# Mutating an antibody Fv against a Vibrionaceae anti-anti-sigma factor

The starting design is an antibody Fv that sits across helices, strands and loops of an anti-anti-sigma factor from Vibrionaceae, using both its heavy chain (HC) and its light chain (LC). All structures and binding outcomes described here are computed predictions, and none comes from an experiment.

Target sequence: MDCLLGESLEISTVMDAKIQYAEWLKQSSLLRVNASQVSKVDTAGVQLLASLFVSAKQLNVAIELSESSAVLTEAFVTLGLTSVFNDETDG

Starting design: VH: EVQLVESGGGLVKPGGSLKLSCTASGFSFYTKGMSWVRQTPEKRLEWVAFIRYDGSKTYYPDTVKGRFTISRDNAENTLYLQMSSLKSEDTAIYYCARNKLRSFEYWGLGTTLTVSS VL: DIQMTQSPSSLSASLGGRVTITCKASQDVNRYLAWYQHKPGKGPRLLIHYTDYPEPGIPSRFSGSGSGRDYSFSISNLEPEDVATYYCLQGQSGYSFGAGTKLELK

Modelled complex:
């Protein structure tokens, strides 16, 4: 399932995003989250996206960040969330 | 465009050492886990090392554990494989690879190690 | 350690035909199963990951399926560019490749 994010991950979009992320988590397919269009972020938007990834892993829903943007990548690194968005083998 | 360029391969005698390098470009290297994967002369593919995006964790199969050390320099966008106590069965083409969702998404062209008397 | 048994070791098929390659894991790999194409002088190319998700730009004639321990990969409408060796990979526990399948055209 291809999940294209809009250009804004900010407090103004968090409520609509929360509803959408809840619907995505009901799927039994891989969530391929594409953040290539994300150009505006704040802490609330990035943390909600992080909560999607955490929830997917807890529910055994496979999820990946198929593409990112420079803005989003810098934000999640600054917030210490890099491990949330990577699906690397931890041994 | 993602690019991975391996270098440092060559001919080494058994018991010798060699260090491989891989230069990455076209992506935020410091956010991605990286691996070394080799192809033997019999055309088998074998994973040989993994390193976490920040260098804090490394993993190896038993075949190379204790002899190979993966490392990274995120400031230089470079991945390394230090190999020691080399054996003839280590003869292979060594590929640098970027990890994604428990797989290897992008690969270099490889660098060849030959371990021979 | 998870062992991957890939079959067949080699294939010969006609242009426009269909081939199927299988991989069986020694234990459940929970759909963390990928398929690679490898041509001499190049790095391996990821075709399909997570059982049946094609990578961007991969033609629809490449497909995967399976669950648990049993996985399949098919190429329909074979083209000359499909001559290669194909490998499966499990990523559930460590990383293990199948032995490969060499595909040739008749």
């Amino acid at each position: 399932m291809d999940c294209l994010l809009g250009e804004s991950l900010e407090i103004s979009t968090v409520m609509d995003a929360k509803i959408q992320y809840a619907e995505w988590l009901k799927q039994s397919s891989l969530l391929r989250v594409n953040a290539s269009q994300v150009s505006k972020v704040d802490t609330a938007g990035v943390q909600l996206l992080a909560s999607l990834f955490v929830s997917a892993k807890q529910l055994n829903v496979a999820i990946e960040l198929s593409e990112s943007s420079a803005v989003l990548t810098e934000a999640f690194v600054t917030l210490g969330l890099t491990s949330v968005f990577n699906d690397e083998t931890d041994g | 465009e993602v690019q991975l360029v391996e270098s440092g391969g060559g001919l080494v005698k058994p018991g010798g050492s060699l260090k491989l390098s891989c230069t990455a470009s076209g992506f935020s290297f410091y956010t991605k886990g990286m691996s070394w994967v080799r192809q033997t002369p019999e055309k088998r593919l074998e994973w040989v090392a993994f390193i976490r995006y920040d260098g804090s964790k490394t993993y190896y199969p038993d075949t190379v554990k204790g002899r190979f050390t993966i490392s990274r320099d995120n400031a230089e966008n470079t991945l390394y494989l230090q190999m020691s106590s080399l054996k003839s069965e280590d003869t292979a083409i060594y590929y640098c690879a970027r990890n994604k969702l428990r797989s290897f998404e992008y690969w270099g062209l490889g660098t060849t190690l030959t371990v021979s008397s | 350690d998870i062992q991957m048994t890939q079959s067949p070791s080699s294939l010969s098929a006609s242009l426009g035909g269909r081939v199927t390659i299988t991989c069986k894991a020694s234990q459940d790999v929970n759909r963390y199963l990928a398929w690679y194409q490898h041509k001499p002088g190049k790095g391996p190319r990821l075709l399909i990951h997570y059982t049946d998700y094609p990578e961007p730009g991969i033609p629809s004639r490449f497909s995967g399926s399976g669950s648990g321990r049993d996985y399949s990969f098919s190429i329909s409408n074979l083209e000359p560019e499909d001559v290669a060796t194909y490998y499966c990979l499990q990523g559930q526990s460590g990383y293990s490749f199948g032995a490969g399948t060499k595909l040739e055209l008749k």

Numbering runs sequentially along each chain, and residues without an HC or LC label belong to the target. On the helical side, HC Tyr30 rests against Val77, HC Thr31 against Thr82, and HC Tyr53 against Thr82 and Ser83. Along the acidic C-terminal tail, the HC Thr31 backbone hydrogen-bonds to Asn86, HC Arg102 pairs with Asp87, LC Tyr95 engages Thr89, and HC Tyr59 covers Asp90 and Gly91. HC Leu101, LC His49, LC Tyr50 and LC Tyr53 gather around Leu30.

Each variant is made from the best design so far, the incumbent, and compared with it.

## HC L101F

HC Leu101, in CDR-H3, lies against Leu30 and Glu64. With phenylalanine here, the variant is level with the incumbent by the score and is not kept. The ring retains those neighbors and reaches Ile63 and Asp87, while HC Arg102 gains contact with Glu88 and Thr89. Losses elsewhere, including the hydrogen bond from LC Tyr95 to Thr89, may offset these gains.

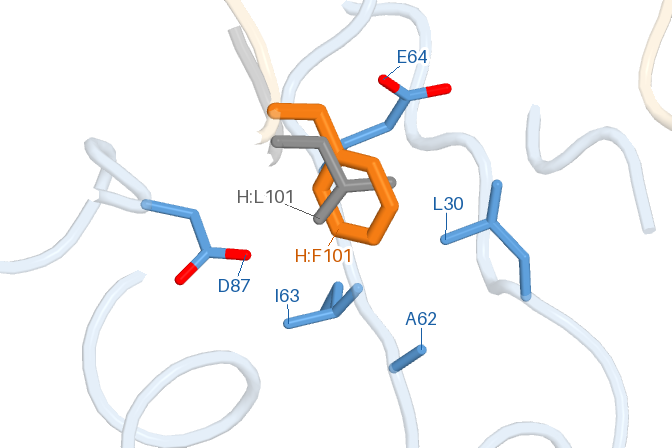
HC L101F, with the old side chain in gray, the new in orange, and target Leu30, Ile63, Glu64 and Asp87 in blue. Here and below, any dashes link polar atoms that lie close in one sampled model; the description keeps to bonds found in a majority of the models.

## HC Y59I

Isoleucine replaces HC Tyr59, the CDR-H2 residue covering Asp90 and Gly91. The calculation has no clear preference, so the incumbent stays. Isoleucine reaches only Asp90, and the HC Leu101 backbone gains a hydrogen bond to Asp87. The aromatic ring appears dispensable here.

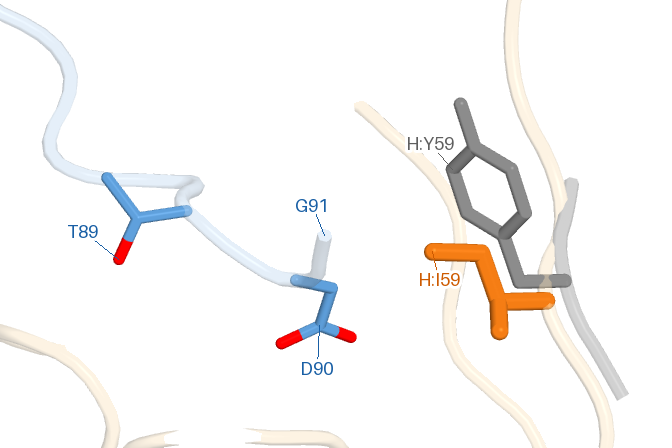
HC Y59I beside target Thr89, Asp90 and Gly91.

## HC Y53L / LC Y32P

HC Tyr53 in CDR-H2 rests on Thr82 and Ser83, while LC Tyr32 in CDR-L1 only grazes Ala62. Changing them to leucine and proline is predicted to destabilize the complex. The leucine meets Phe76, Thr82 and Asn86, and the proline makes no lasting contact. New salt bridges form to Glu64 and Arg32, but LC His49 releases Glu64 and HC Leu101 leaves Leu30. Either mutation could drive this apparently costly rearrangement.

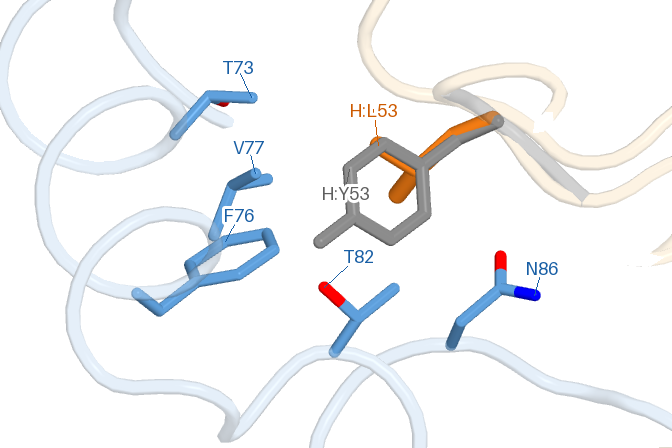
HC Y53L near target Phe76, Thr82 and Asn86, with the old binder superposed on the new pose.

## HC T31L / LC Y53L

Leucine replaces both HC Thr31, which contacts Thr82 and Asn86 from CDR-H1, and LC Tyr53, a CDR-L2 residue that lies against Leu30 and Arg32 and hydrogen-bonds to the Leu30 backbone. By the model, this variant is far less likely to bind. It cannot be placed reliably on the target. Lost polar groups may be responsible, though this pair does not separate the two sites.

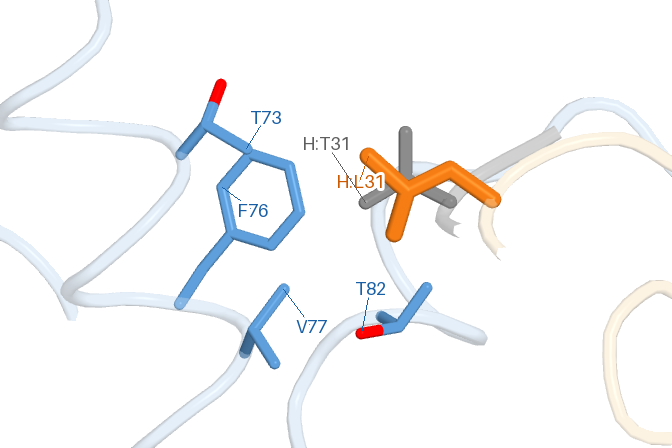
HC T31L with target Thr73, Phe76, Val77 and Thr82.

## HC F50I / LC Y50E

HC Phe50 in CDR-H2, which brushes Thr89, becomes isoleucine, and LC Tyr50 in CDR-L2, which covers Leu30 and Ala62, becomes glutamate. The pair is strongly disfavored by the calculation. Isoleucine has no persistent partner, glutamate scarcely reaches Ala62, and HC Leu101 and LC His49 again lose Leu30 and Glu64, respectively. A carboxylate probably suits this nonpolar patch poorly, although the HC mutation may contribute.

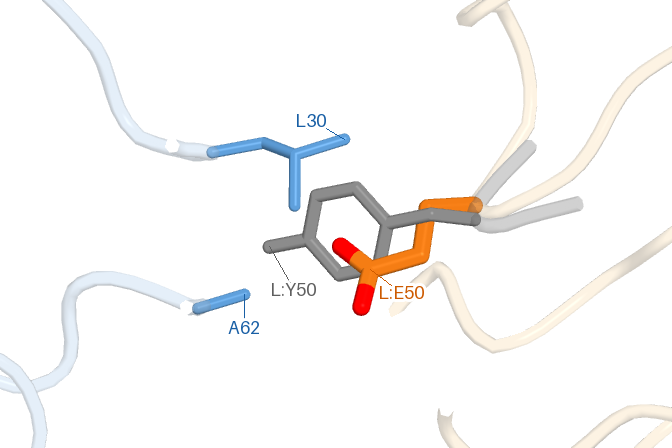
LC Y50E next to target Leu30 and Ala62.

## HC K32R / HC K100T

HC Lys32 in CDR-H1 and HC Lys100 in CDR-H3 make marginal contact with Asn86 and Glu64, respectively. Substituting arginine and threonine leaves predicted binding about the same, and neither is adopted. Both new side chains remain peripheral, which suggests that neither lysine contributes much in this design.

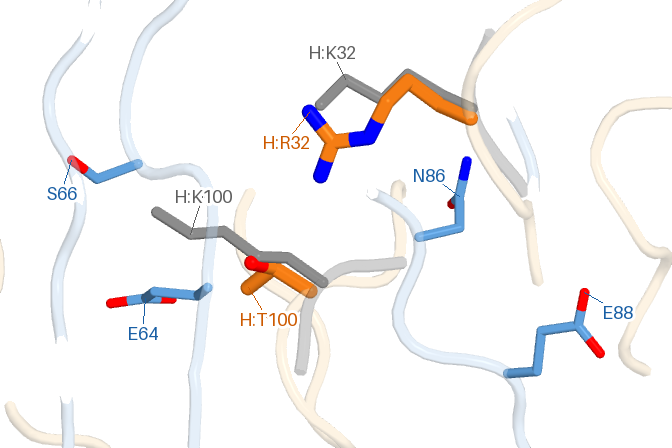
HC K32R / HC K100T with target Glu64, Ser66, Asn86 and Glu88.

## HC Y53L / LC Y95L

Two tyrosines become leucine: HC Tyr53, over Thr82 and Ser83, and LC Tyr95 in CDR-L3, which touches and hydrogen-bonds to Thr89. The variant is expected to be a weaker binder. The leucines preserve the packing and HC Leu53 adds Asn86, but the Thr89 hydrogen bond disappears, as does that between the LC Pro54 backbone and Arg32. Two earlier neutral variants also lack the Thr89 bond, so its loss alone is an unlikely explanation.

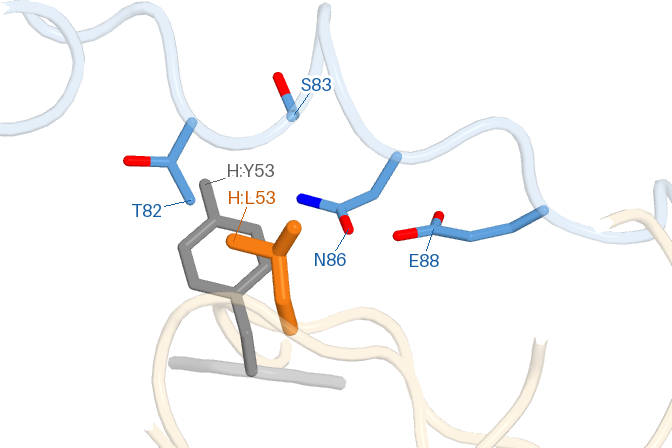
HC Y53L alongside target Thr82, Ser83, Asn86 and Glu88.

## HC Y53M / LC Y53R

Methionine replaces HC Tyr53 at Thr82 and Ser83, and arginine replaces LC Tyr53 at Leu30 and Arg32. The result is far inferior by the score, and no dependable binding geometry emerges. Repulsion between the new arginine and Arg32 is plausible, but it cannot be separated from the removal of both rings.

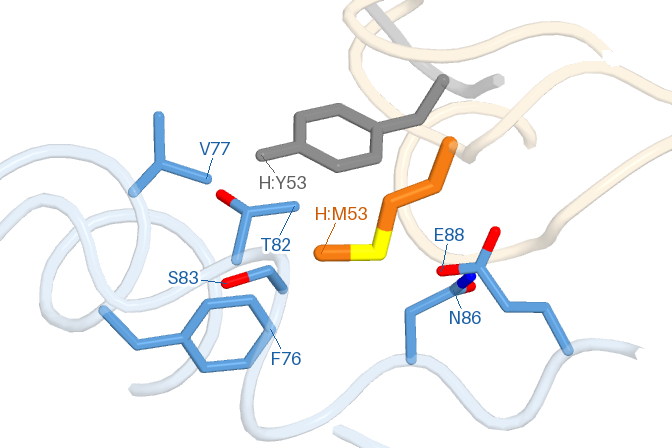
HC Y53M near target Phe76, Thr82, Ser83 and Asn86.

## HC Y53K / LC Y95H

Here HC Tyr53, on Thr82 and Ser83, becomes lysine, while LC Tyr95, the partner of Thr89, becomes histidine. Together they are predicted to destabilize the complex severely, leaving its arrangement uncertain. A flexible, charged chain may be a poor substitute for a ring against the helix, and the shorter histidine may fail to reach Thr89.

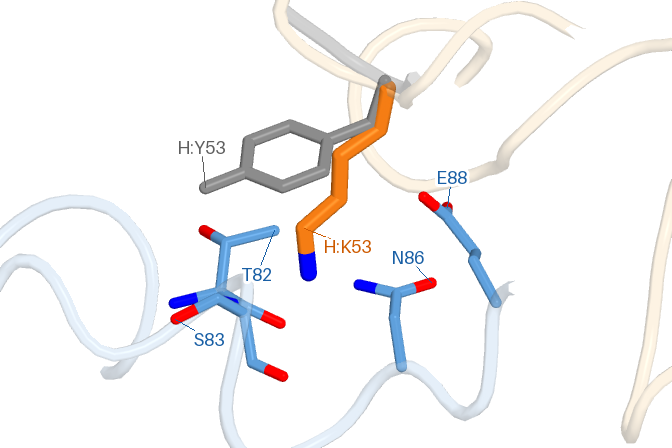
HC Y53K, superposed on the incumbent's pose, with target Thr82, Ser83, Asn86 and Glu88.

## HC Y30H / HC R102L

HC Tyr30 in CDR-H1 leans on Val77, and HC Arg102 in CDR-H3 forms a salt bridge with Asp87. With histidine and leucine in their places, the model finds binding much less likely and settles on no clear orientation. Leucine cannot pair with the acidic tail, a likely cost, and histidine may also cover Val77 less well.

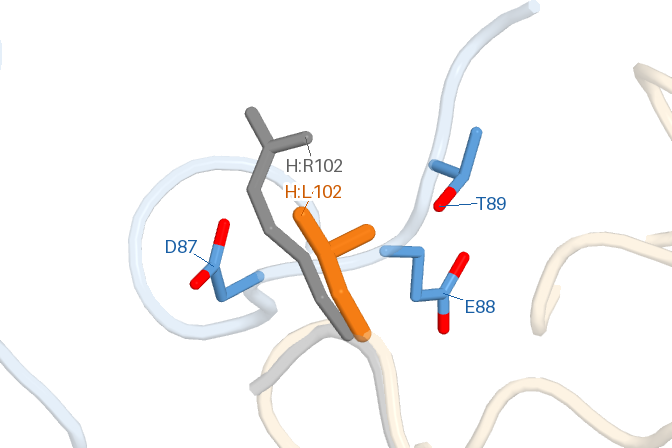
HC R102L, overlaid on the incumbent's pose, with target Asp87, Glu88 and Thr89.

## HC T31N / HC R102Y

Asparagine replaces HC Thr31 beside Thr82 and Asn86, and tyrosine replaces HC Arg102 opposite Asp87. The calculation heavily disfavors this variant, and its contacts cannot be assigned with confidence. Both variants lacking HC Arg102 fare badly, which points to a need for its charge, though each carries a second mutation.

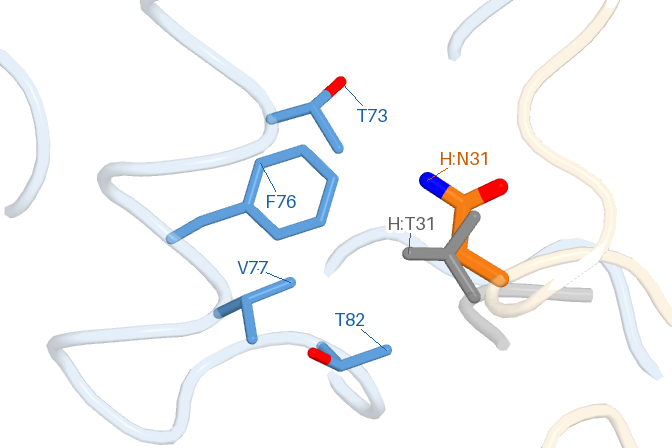
HC T31N beside target Thr73, Phe76, Val77 and Thr82.

## LC Y53E

LC Tyr53, which bonds to the Leu30 backbone and lies along Arg32, changes to glutamate. The variant is expected to bind about as well as the incumbent, which remains in place. Glutamate still touches Leu30 and forms a salt bridge with Arg32. That charge pair may compensate for the missing ring and the lost hydrogen bond to Leu30.

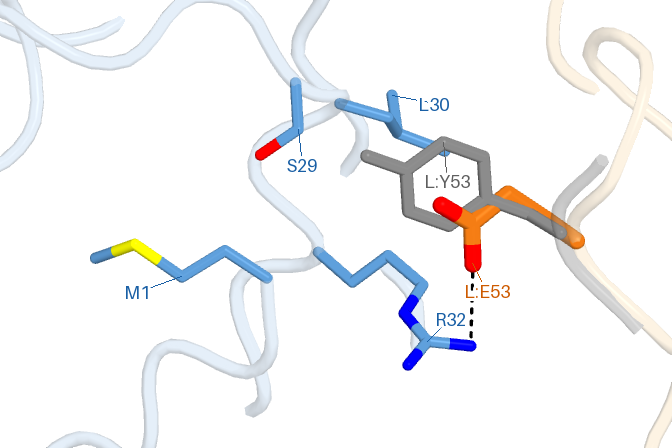
LC Y53E among target Met1, Ser29, Leu30 and Arg32.

## LC Y53L

The same tyrosine at Leu30 and Arg32 now becomes leucine. This is expected to be a much weaker binder, and the model finds no trustworthy placement for it. Leucine offers neither tyrosine's hydrogen bond nor glutamate's salt bridge, so the position seems to need a complementary polar group. This mutation alone could account for the result of HC T31L / LC Y53L.

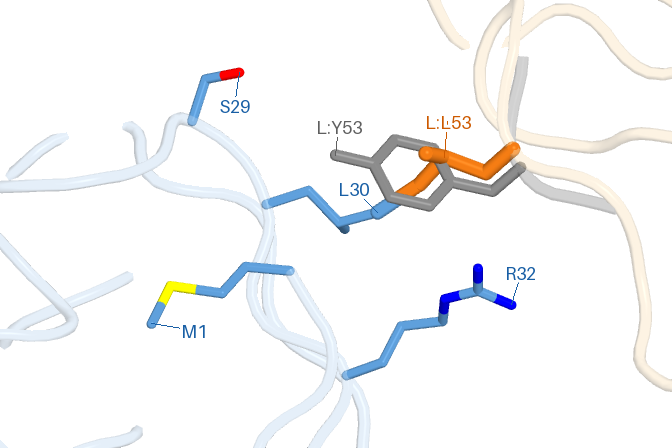
LC Y53L among target Met1, Ser29, Leu30 and Arg32.

## HC Y30W / HC Y59D

HC Tyr30, against Val77, becomes tryptophan, and HC Tyr59, over Asp90 and Gly91, becomes aspartate. The pair is predicted to destabilize the complex greatly, and no well-defined interface results. Since isoleucine is tolerated at HC position 59, repulsion between aspartate and the acidic tail is a likelier cause than loss of the ring. The bulk of tryptophan may also interfere at the helix.

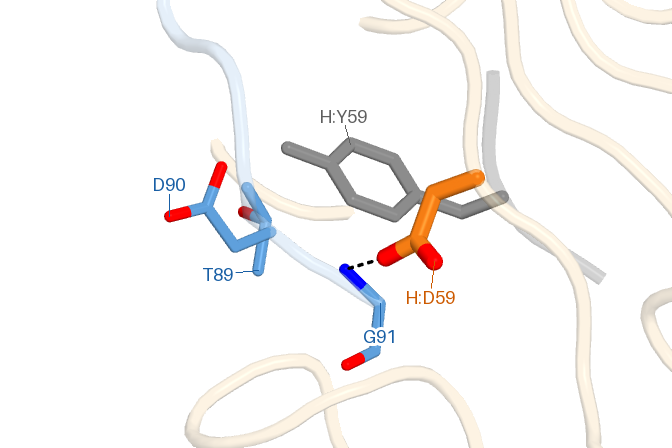
HC Y59D facing target Thr89, Asp90 and Gly91.

## LC Y32L

LC Tyr32 has only glancing contact with Ala62. The leucine variant is inferior by the score. Its new side chain makes no consistent contact with the target, a change too small to explain the result. The tyrosine may instead support neighboring binder loops, which would also fit the earlier variant containing proline here.

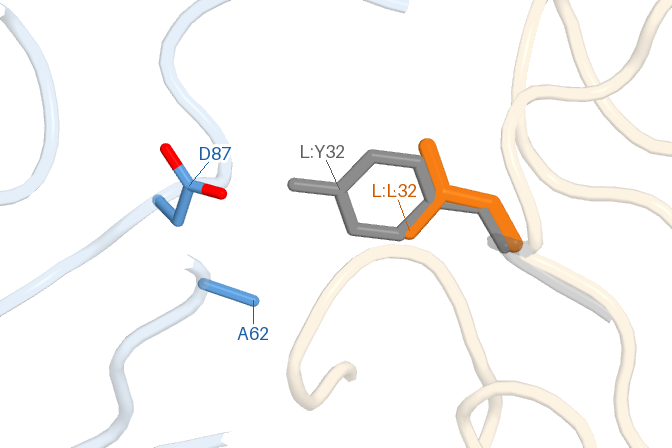
LC Y32L with target Ala62 and Asp87.

## HC K32F / LC S93R

HC Lys32, at the fringe of Asn86, becomes phenylalanine, and LC Ser93, a CDR-L3 residue without a regular target partner, becomes arginine. The pair is favored by the calculation and becomes the incumbent. Neither side chain gains a contact, but HC Lys100 now lies against Ser66 and hydrogen-bonds to the backbones of Leu65 and Ser66. The benefit may be indirect, through loop positioning or electrostatics, and cannot be assigned to either mutation.

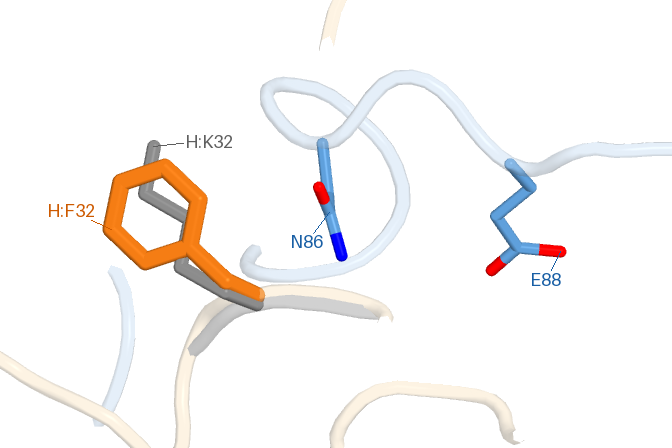
HC K32F near target Asn86 and Glu88.

## HC S28P / HC R52N

Proline replaces HC Ser28, which skims Thr73 from CDR-H1, and asparagine replaces HC Arg52, a CDR-H2 residue that forms a salt bridge with Glu88 in the incumbent. The variant is superior by the score, and both mutations are carried forward. Proline settles against Thr73, whereas asparagine hardly reaches Glu88. HC Tyr59 gains Thr89, and HC Lys100 trades Leu65 and Ser66 for a salt bridge with Glu64. Closer packing and a stiffer CDR-H1 may outweigh the lost charge pair, but neither mutation is tested alone.

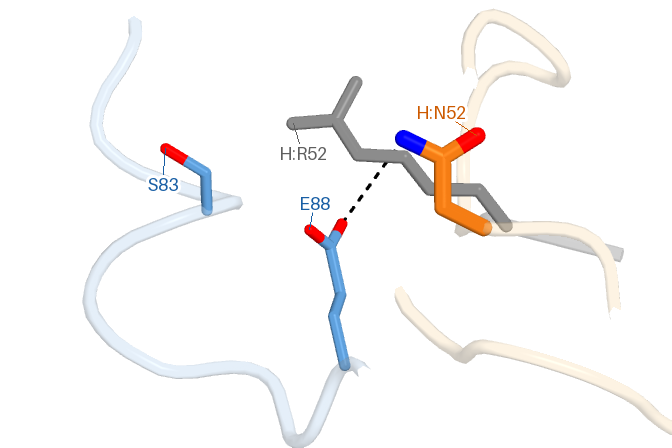
HC R52N with target Ser83 and Glu88.

## HC G33N

HC Gly33, in CDR-H1, has no sustained contact with the target. Its replacement by asparagine is predicted to stabilize the complex, and the variant becomes the incumbent. The new amide hydrogen-bonds to the Asp87 backbone. HC Arg102 gains a salt bridge with Asp87 and a hydrogen bond to the Glu88 backbone, while HC Phe50 gives up Thr89 and HC Tyr59 gives up Thr89 and Asp90. The added side chain probably holds the tail where the arginine can engage it more fully.

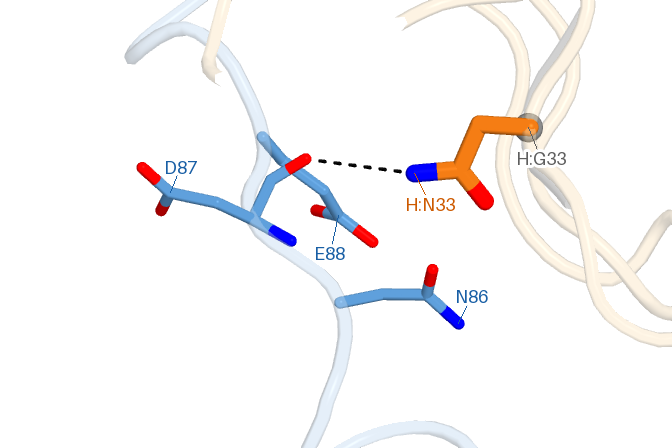
HC G33N beside target Asn86, Asp87 and Glu88.

## HC S28P / HC K32F / HC G33N / HC R52N / LC S93R

The best design overall carries these five mutations. It is expected to be a far stronger binder than the starting design, and its interface is predicted with confidence.

Final design: VH: EVQLVESGGGLVKPGGSLKLSCTASGFPFYTFNMSWVRQTPEKRLEWVAFINYDGSKTYYPDTVKGRFTISRDNAENTLYLQMSSLKSEDTAIYYCARNKLRSFEYWGLGTTLTVSS VL: DIQMTQSPSSLSASLGGRVTITCKASQDVNRYLAWYQHKPGKGPRLLIHYTDYPEPGIPSRFSGSGSGRDYSFSISNLEPEDVATYYCLQGQRGYSFGAGTKLELK

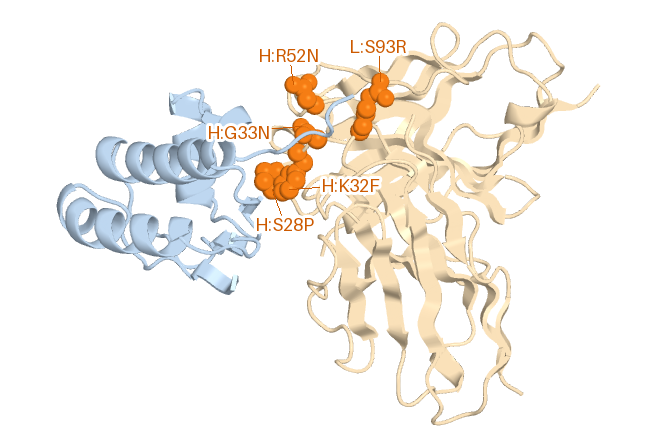
The final complex, with the target in pale blue, the binder in pale orange and the mutated side chains as orange spheres.

The predictions favor a binder that meets the acidic tail with positive charge and hydrogen bonds. In the final design, HC Arg102 pairs with Asp87 and Asp90, HC Lys57 pairs with Glu88, HC Asn33 holds the Asp87 backbone, and CDR-L3 hydrogen-bonds to Thr89 and Asp90. Placement appears to matter as well as charge, since HC Arg52 can be given up.

Around Leu30, they favor a large nonpolar side chain at HC position 101, with LC His49 bonded to Glu64 and LC Tyr50 covering Ala62. LC position 53 calls for a partner for Arg32, either tyrosine or glutamate. On the helical side, the preferred design sets the rings of HC Pro28, HC Tyr30 and HC Tyr53 against Thr73, Val77 and Thr82, respectively.

By the model, the clearest things to avoid are leucine at LC position 53 and leucine at LC position 32, each disfavored on its own. Paired mutations argue, less conclusively, against removing HC Arg102 or HC Tyr53, placing a carboxylate at LC position 50 or HC position 59, and setting a positive charge opposite Arg32.